# Design review: an antibody Fv against TERTU_0220

The starting design was an antibody Fv modelled against TERTU_0220, a UPF0235 protein from Gammaproteobacteria. Nothing was measured: all structures and outcomes here are computed predictions.

Target: MPDHYQWHADHLILHCVLQPKASSDAFAGLQADRLKIRITAPPTDGKANAHLVKYLARQFGVAKSDIEIVRGQLSRQKTLQINHPKHIPADALVEQPKI

Starting design: VH: EVQLVQSGAEVKKPGESLKISCKGSGYTFTDYGLGWVRQMPGKGLEWMGMIFPDADEIRYSPSFQGQVTISADKSITTAYLQWSSLKASDTAMYYCARILGAGSTPGMDPWGQGTLVTVSS VL: DIVMTQTPLSSPVTLGQPASISCRSSQSLLSINGNIFLSWLQQRPGQPPRLLIYKASNRFSGVPDRFSGSGAGTDFTLKISRVEAEDVGVYYCMQSLQLPLTFGGGTKVEIK

Here is the predicted structure of the unmutated complex.
Amino acid sequence: MPDHYQWHADHLILHCVLQPKASSDAFAGLQADRLKIRITAPPTDGKANAHLVKYLARQFGVAKSDIEIVRGQLSRQKTLQINHPKHIPADALVEQPKI
Amino acid sequence: EVQLVQSGAEVKKPGESLKISCKGSGYTFTDYGLGWVRQMPGKGLEWMGMIFPDADEIRYSPSFQGQVTISADKSITTAYLQWSSLKASDTAMYYCARILGAGSTPGMDPWGQGTLVTVSS
Amino acid sequence: DIVMTQTPLSSPVTLGQPASISCRSSQSLLSINGNIFLSWLQQRPGQPPRLLIYKASNRFSGVPDRFSGSGAGTDFTLKISRVEAEDVGVYYCMQSLQLPLTFGGGTKVEIK
Repeated sequence: MPDHYQWHADHLILHCVLQPKASSDAFAGLQADRLKIRITAPPTDGKANAHLVKYLARQFGVAKSDIEIVRGQLSRQKTLQINHPKHIPADALVEQPKI
Repeated sequence: EVQLVQSGAEVKKPGESLKISCKGSGYTFTDYGLGWVRQMPGKGLEWMGMIFPDADEIRYSPSFQGQVTISADKSITTAYLQWSSLKASDTAMYYCARILGAGSTPGMDPWGQGTLVTVSS
Repeated sequence: DIVMTQTPLSSPVTLGQPASISCRSSQSLLSINGNIFLSWLQQRPGQPPRLLIYKASNRFSGVPDRFSGSGAGTDFTLKISRVEAEDVGVYYCMQSLQLPLTFGGGTKVEIK
């Protein structure tokens, strides 16, 4: 994939690489076609995944149920589906689709 | 057909090194994790760890961290499990299995046929 | 670590009769997206394990419909409606919600 995101008609696909046990939650630029996301959650994948979804829901202005981990449940490399994002954080490096 | 084919049975002595292999075919090797599972004689299944070959992301069970080395060679779609110094307690059947980590079909499928490792003096 | 507890340890069954296997997890296997990361594996004598059921209740490809899974949260059940000779083996539940992956202790199904 050449880009870390793709827009579809009703959702955003986001490809990321997760860095758990960070000192703060943050978007941290690109790493090899993936958005690096630091999260403060402990390193267990269940807790890290729940925290990631919570963080992204806040950042993109959606409910947690609007975010699905569609690939990479057990990997630090994840693909997420974000339904109907209401806000695009600048540091996510995602351009809004043209209307 | 998706297949995992493991290297043959091994008979070793304590202190020897060993590297066993698991070759995948019939799927895109770099799209999935590949895990190693130990089954001691007459016992259940123990997850040892896994590799995601695309990024060389290796994750170990705490019980096996520092005890084995997991690696892969993407060019020949093969994963490896290594011991630097075998112990008699390493006598077991060792399986590799593809990790289905996607949200639609989680689980482990397929499994390799197993590699029996016997360590005795 | 998520502890997976299976009962019974052994389930001797008359051919054609049902079998039921229980699995309990030490914490919920429900993801934030509503997926249940509970699978059932079958290991026939002398063979590697194979995937039977994923997401608690979905039969994997090629699995006969006499196998069914149910449950949510922490309590799960595998049922075989009419046990056949080829169903002899050890059945394991496993969770894949988080690492380390963990398995139940196994339930041996055998014909009595």

Residues are numbered sequentially along each chain, not by an antibody scheme. Heavy-chain CDR-H2 lay along target Leu74 to Gln77, and its Arg59 formed a salt bridge with target Asp45. Light-chain CDR-L3 met target Asp45, Gln73 and Leu74, while CDR-L1 reached target Val53, Lys64, Gln73 and the strand from Ile67 to Ile69.

## 1. Light-chain position 37

The first mutant changed light-chain phenylalanine 37 to tyrosine, altering a ring that rested against target Gln73. The edit was expected to reduce affinity. No reliable pose emerged, so it is only an inference that the added hydroxyl was hard to accommodate.

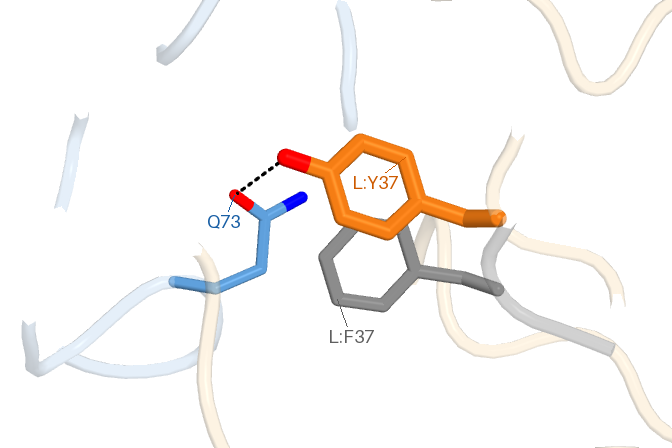
Light-chain phenylalanine 37 to tyrosine, with the old side chain gray, the new one orange and target Gln73 blue. These views use one predicted model apiece and draw its polar contacts as dashes; some don't hold up in repeat predictions, and the text doesn't count them.

## 2. Heavy-chain position 52

Heavy-chain phenylalanine 52 to histidine replaced a ring lying against target Leu74 and Ser75. By the model, this mutant was far less likely to bind. Its placement was uncertain, but a smaller, more polar ring plausibly made a poor partner for the leucine.

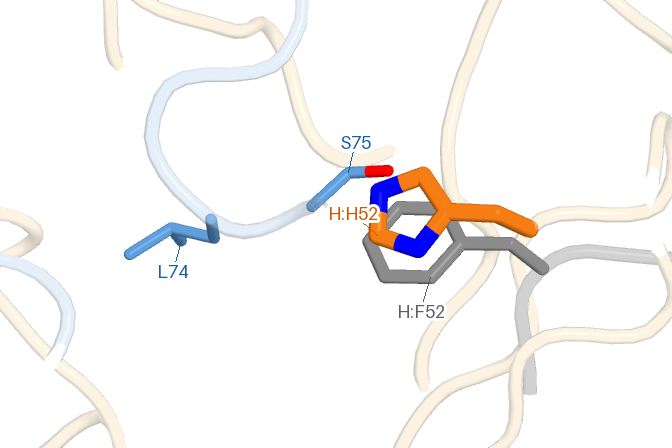
Heavy-chain phenylalanine 52 to histidine, beside target Leu74 and Ser75.

## 3. Light-chain position 101

Light-chain leucine 101 to isoleucine reshaped a side chain that only grazed target Leu74. The edit was predicted to be harmless but brought no gain, and was not kept. Isoleucine packed more fully against that leucine, so either hydrophobic shape seemed acceptable.

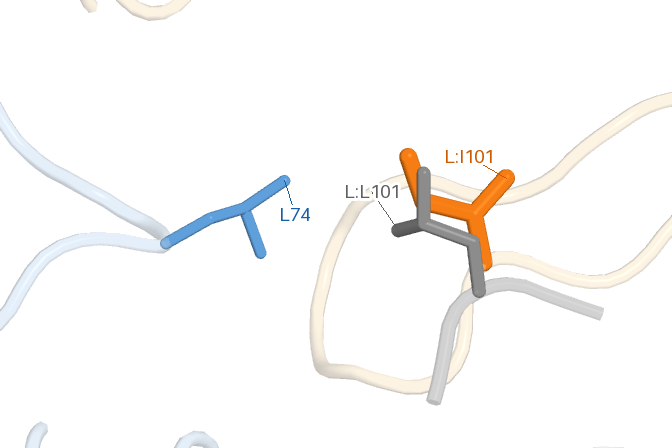
Light-chain leucine 101 to isoleucine, beside target Leu74.

## 4. Light-chain positions 37 and 96

This mutant combined light-chain phenylalanine 37 to threonine with light-chain serine 96 to asparagine. The ring had leaned on target Gln73, while the serine brushed target Gln73 and Leu74. The pair was expected to hurt badly. Without a dependable structure, lost packing could not be distinguished from crowding by the asparagine.

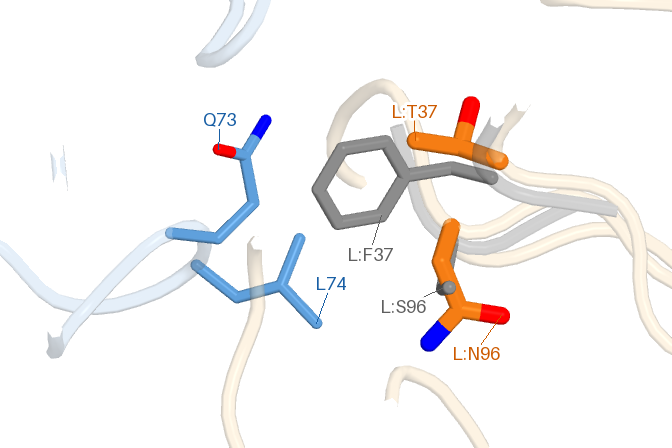
Light-chain serine 96 to asparagine and phenylalanine 37 to threonine, laid onto the earlier design's pose beside target Gln73 and Leu74.

## 5. Heavy-chain 54 and light-chain 37

Heavy-chain aspartate 54 to asparagine, at a marginal contact with target Gln77, accompanied light-chain phenylalanine 37 to tyrosine, next to target Gln73. Together they were predicted to be very harmful, and the start remained the current lead. The drop exceeded that for tyrosine alone, suggesting a further cost from replacing the aspartate, though no trustworthy pose showed why.

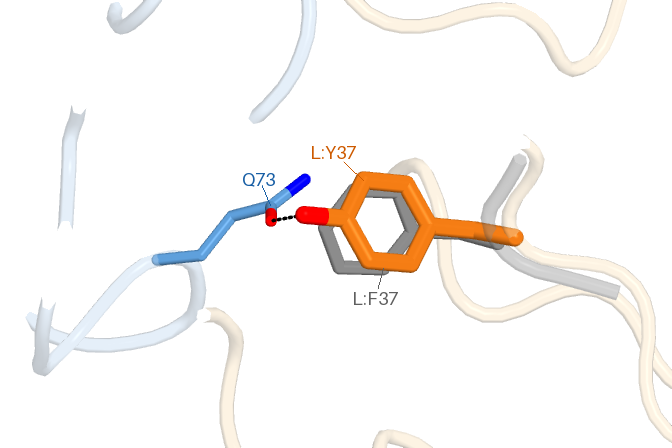
Light-chain phenylalanine 37 to tyrosine, beside target Gln73.

## 6. Light-chain positions 37 and 99

Light-chain phenylalanine 37 to leucine came with light-chain leucine 99 to histidine. The former residue had contacted target Gln73, the latter target Asp45 and Leu74. The mutant was expected to enhance affinity and became the current lead.

Light-chain Leu37 still touched target Gln73, and the backbone of light-chain His99 hydrogen-bonded to target Asp45. Heavy-chain Glu57 gained a salt bridge with target Arg76, while CDR-L1 lost contacts with target Lys64 and Ile67. Position 37 may prefer a nonpolar side chain, but neither edit was tested alone.

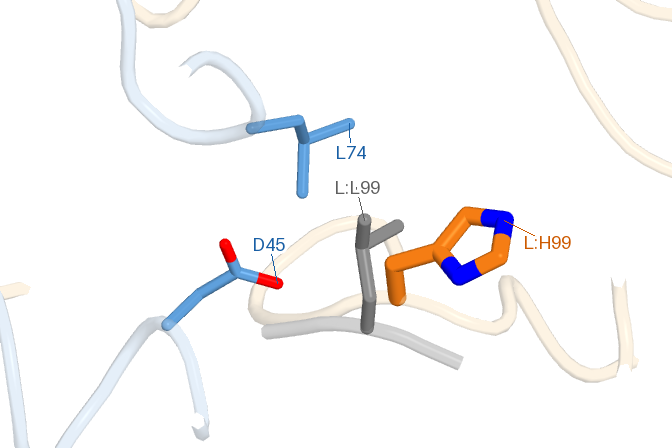
Light-chain leucine 99 to histidine, beside target Asp45 and Leu74.

## 7. Light-chain positions 32 and 33

The edits were light-chain isoleucine 32 to aspartate and asparagine 33 to aspartate. The isoleucine had sat against target Ala50, Val53 and Ile69; the asparagine had touched target Glu68 and bonded to the backbone of target Ile69. The model judged the mutant less likely to bind.

Light-chain Asp33 preserved those contacts, while light-chain Asp32 gained a salt bridge with target Lys64 but lost target Val53 and Ile69. Reduced hydrophobic packing, or a new negative charge near target Glu68, may have outweighed the bridge.

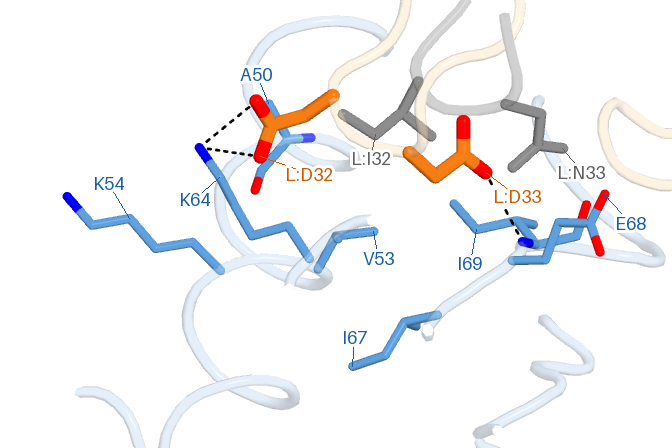
Light-chain isoleucine 32 and asparagine 33, each to aspartate, near target Ala50, Val53, Lys64, Glu68 and Ile69.

## 8. Heavy-chain 101 and light-chain 31

Heavy-chain glycine 101 to aspartate was paired with light-chain serine 31 to tyrosine. The glycine had no stable target contact, and the serine only skimmed target Gln73. Predicted to be helpful, both edits entered the current lead.

Heavy-chain Asp101 lightly touched target Val70 through Gln73. Light-chain Tyr31 hydrogen-bonded to target Asn49 and lay against target Gln73. Broader coverage may explain the gain, although neighboring light-chain contacts were both made and lost, and the credit cannot be divided.

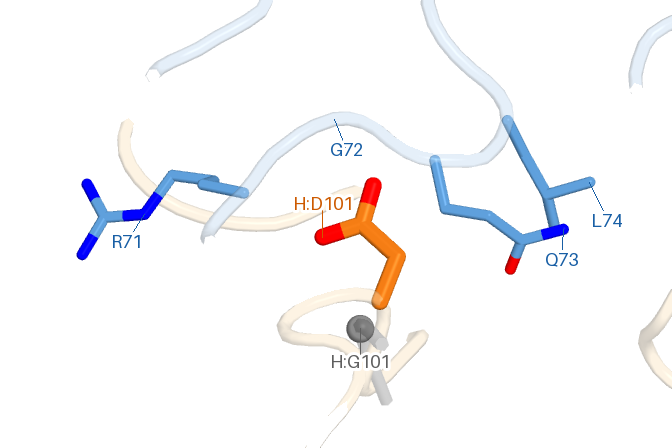
Heavy-chain glycine 101 to aspartate, beside target Arg71 through Leu74.

## 9. Light-chain position 31

Light-chain tyrosine 31 to glutamine removed the ring that spanned target Asn49 and Gln73. This edit was expected to help and was carried forward.

The glutamine hydrogen-bonded to target Gln73, and heavy-chain Asp101 now paired its backbone with those of target Gly72 and Gln73. Contacts with target Asn49 disappeared. The slimmer, flexible amide perhaps let CDR-H3 settle closer to the target loop.

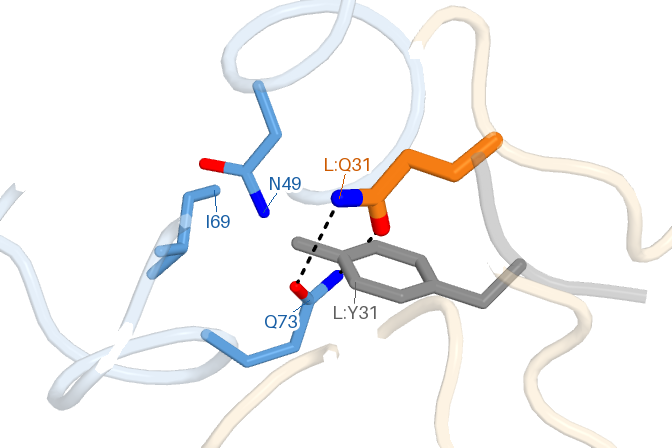
Light-chain tyrosine 31 to glutamine, with target Asn49, Ile69 and Gln73.

## 10. Heavy-chain positions 57 and 101

This mutant carried heavy-chain glutamate 57 to aspartate and aspartate 101 to serine. The glutamate had hydrogen-bonded to target Ser75 and the backbone of target Arg76; residue 101 had bonded along the target backbone from Gly72 to Leu74. A large reduction in affinity was expected.

Heavy-chain Asp57 kept the bond to target Ser75 and formed a salt bridge with target Arg76, but heavy-chain Ser101 made only faint contacts. New charge pairs, including heavy-chain Asp54 with target Arg34, apparently could not replace the lost backbone bonds.

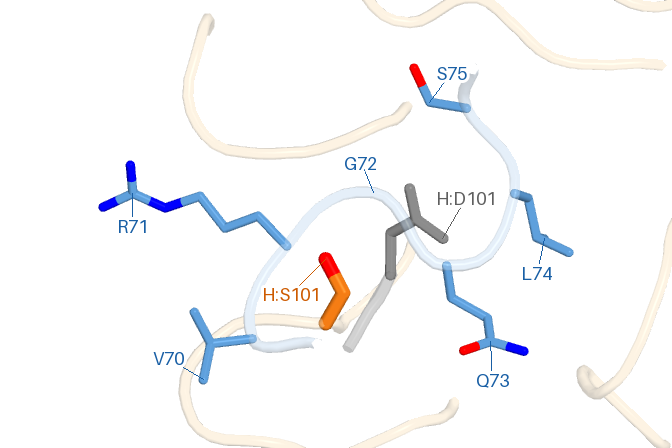
Heavy-chain aspartate 101 to serine, beside target Val70 through Ser75.

## 11. Heavy-chain 101 and light-chain 32

Heavy-chain aspartate 101 to tyrosine, at the target's Gly72 to Leu74 loop, joined light-chain isoleucine 32 to tyrosine, against target Ala50, Val53 and Lys64. The combination was predicted to be harmful.

Light-chain Tyr32 retained much of the packing and bonded to the backbone of target Ile69. Heavy-chain Tyr101 merely rested on target Gln73, and its CDR-H3 neighbors lost contacts with target Ile69 and Val70. Either bulky ring might have displaced that CDR.

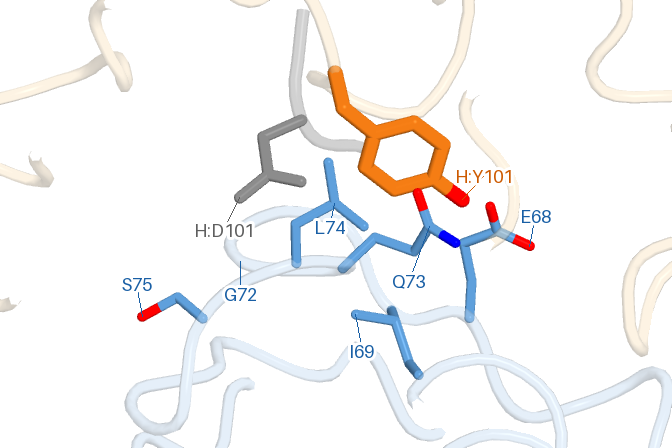
Heavy-chain aspartate 101 to tyrosine, with target Glu68, Ile69 and Gly72 through Ser75.

## 12. Heavy-chain positions 57 and 104

Heavy-chain glutamate 57 to histidine replaced the partner of target Ser75 and Arg76, while heavy-chain serine 104 to histidine altered a slight contact with target Glu68 and Ile69. Binding became much less likely, by the model. Neither histidine made more than a glancing contact. Losing the glutamate's hydrogen bonds was a plausible cause, though not an isolated one.

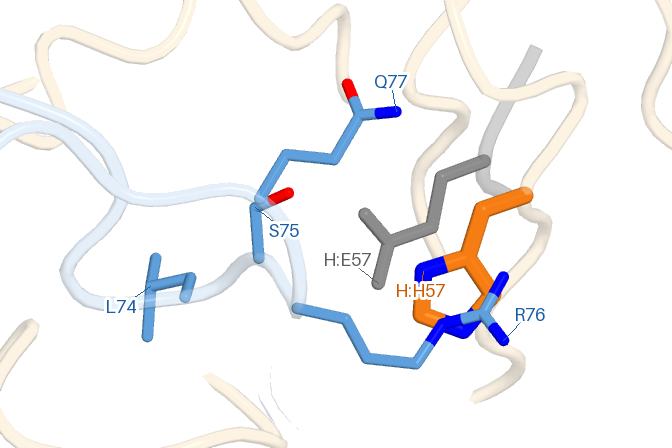
Heavy-chain glutamate 57 to histidine, beside target Leu74 through Gln77.

## 13. Heavy-chain position 102

Heavy-chain alanine 102 to serine added a hydroxyl to a residue resting on target Val70. Expected affinity was essentially unchanged, and the current lead kept alanine. Serine preserved the packing and bonded to the valine's backbone, perhaps just repaying the cost of taking its hydroxyl out of water.

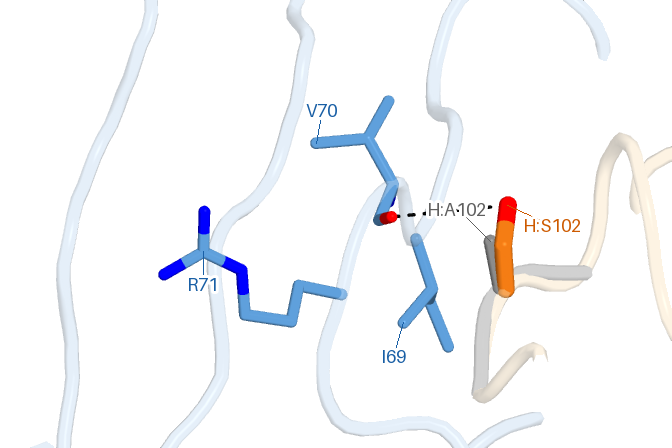
Heavy-chain alanine 102 to serine, beside target Ile69, Val70 and Arg71.

## 14. Heavy-chain 102 and light-chain 32

Heavy-chain alanine 102 to asparagine, against target Val70, was combined with light-chain isoleucine 32 to glutamate, against target Ala50, Val53 and Lys64. These edits were expected to hurt severely.

The asparagine made only loose contacts, and heavy-chain Asp101 stopped packing against target Leu74. The glutamate formed a salt bridge with target Lys64 but left target Val53. As in mutant 7, charge seemed a poor substitute for hydrophobic contact, although the larger residue at heavy-chain 102 may have contributed.

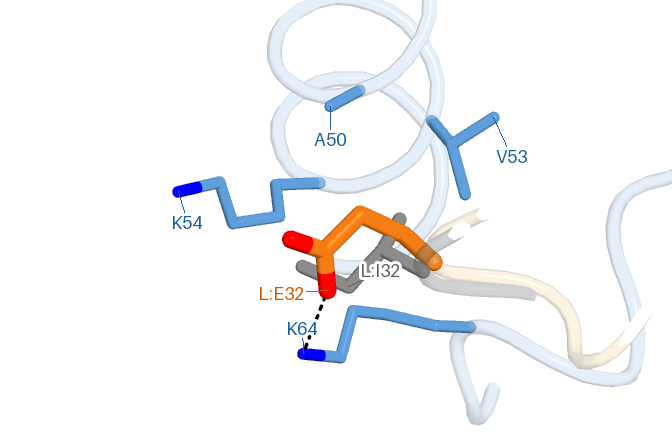
Light-chain isoleucine 32 to glutamate, with target Ala50, Val53, Lys54 and Lys64.

## 15. Heavy-chain positions 31 and 101

Heavy-chain aspartate 31 to glutamate lengthened the salt-bridge partner of target Arg71, and heavy-chain aspartate 101 to serine shortened the residue bonded to target Gly72 through Leu74. The mutant was expected to reduce affinity.

The glutamate kept the bridge and added a hydrogen bond from its own backbone. The serine again lost the bonds to the target loop, which was the likelier cause.

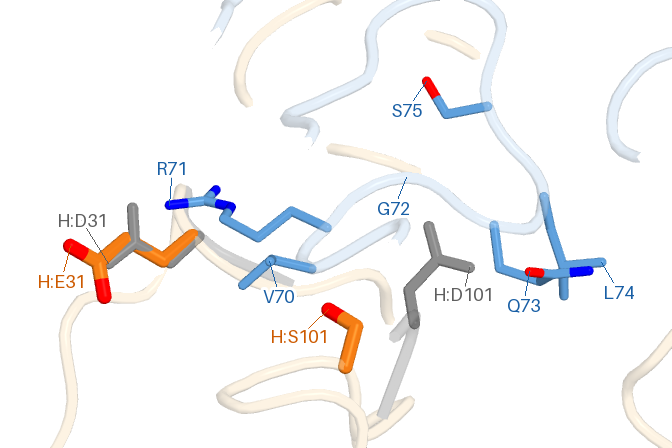
Heavy-chain aspartate 101 to serine and aspartate 31 to glutamate, beside target Val70 through Ser75.

## The resulting design

Mutant 9 was the overall best, with a confidently modelled interface, and was predicted to be far more likely to bind than the start. It carried heavy-chain Asp101 and light-chain Gln31, Leu37 and His99.

Final design: VH: EVQLVQSGAEVKKPGESLKISCKGSGYTFTDYGLGWVRQMPGKGLEWMGMIFPDADEIRYSPSFQGQVTISADKSITTAYLQWSSLKASDTAMYYCARILDAGSTPGMDPWGQGTLVTVSS VL: DIVMTQTPLSSPVTLGQPASISCRSSQSLLQINGNILLSWLQQRPGQPPRLLIYKASNRFSGVPDRFSGSGAGTDFTLKISRVEAEDVGVYYCMQSLQHPLTFGGGTKVEIK

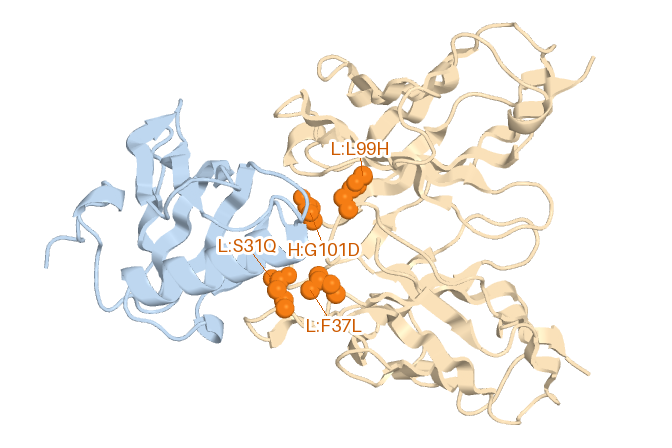
The whole final complex, with the target pale blue, the binder pale orange and side chains that differ from the start as orange spheres.

## What this target wants

The predictions favored hydrogen bonds along target Gly72 to Arg76, especially to its backbone. These came from aspartate at heavy-chain 101, glutamate at heavy-chain 57 and glutamine at light-chain 31. They also favored nonpolar contacts: heavy-chain Phe52 and leucine or isoleucine at light-chain 101 against target Leu74, and light-chain Ile32 against target Ala50 and Val53. Alanine or serine suited heavy-chain 102, and light-chain Leu37 and His99 were favored as a pair. Salt bridges from heavy-chain Asp31 and Arg59 to target Arg71 and Asp45, respectively, flanked the modelled site.

The predictions disfavored histidine at heavy-chain 52 and tyrosine at light-chain 37. On the weaker evidence of paired edits, they also argued against acids at light-chain 32 and against replacing heavy-chain Glu57 or Asp101, even when a new salt bridge appeared in exchange.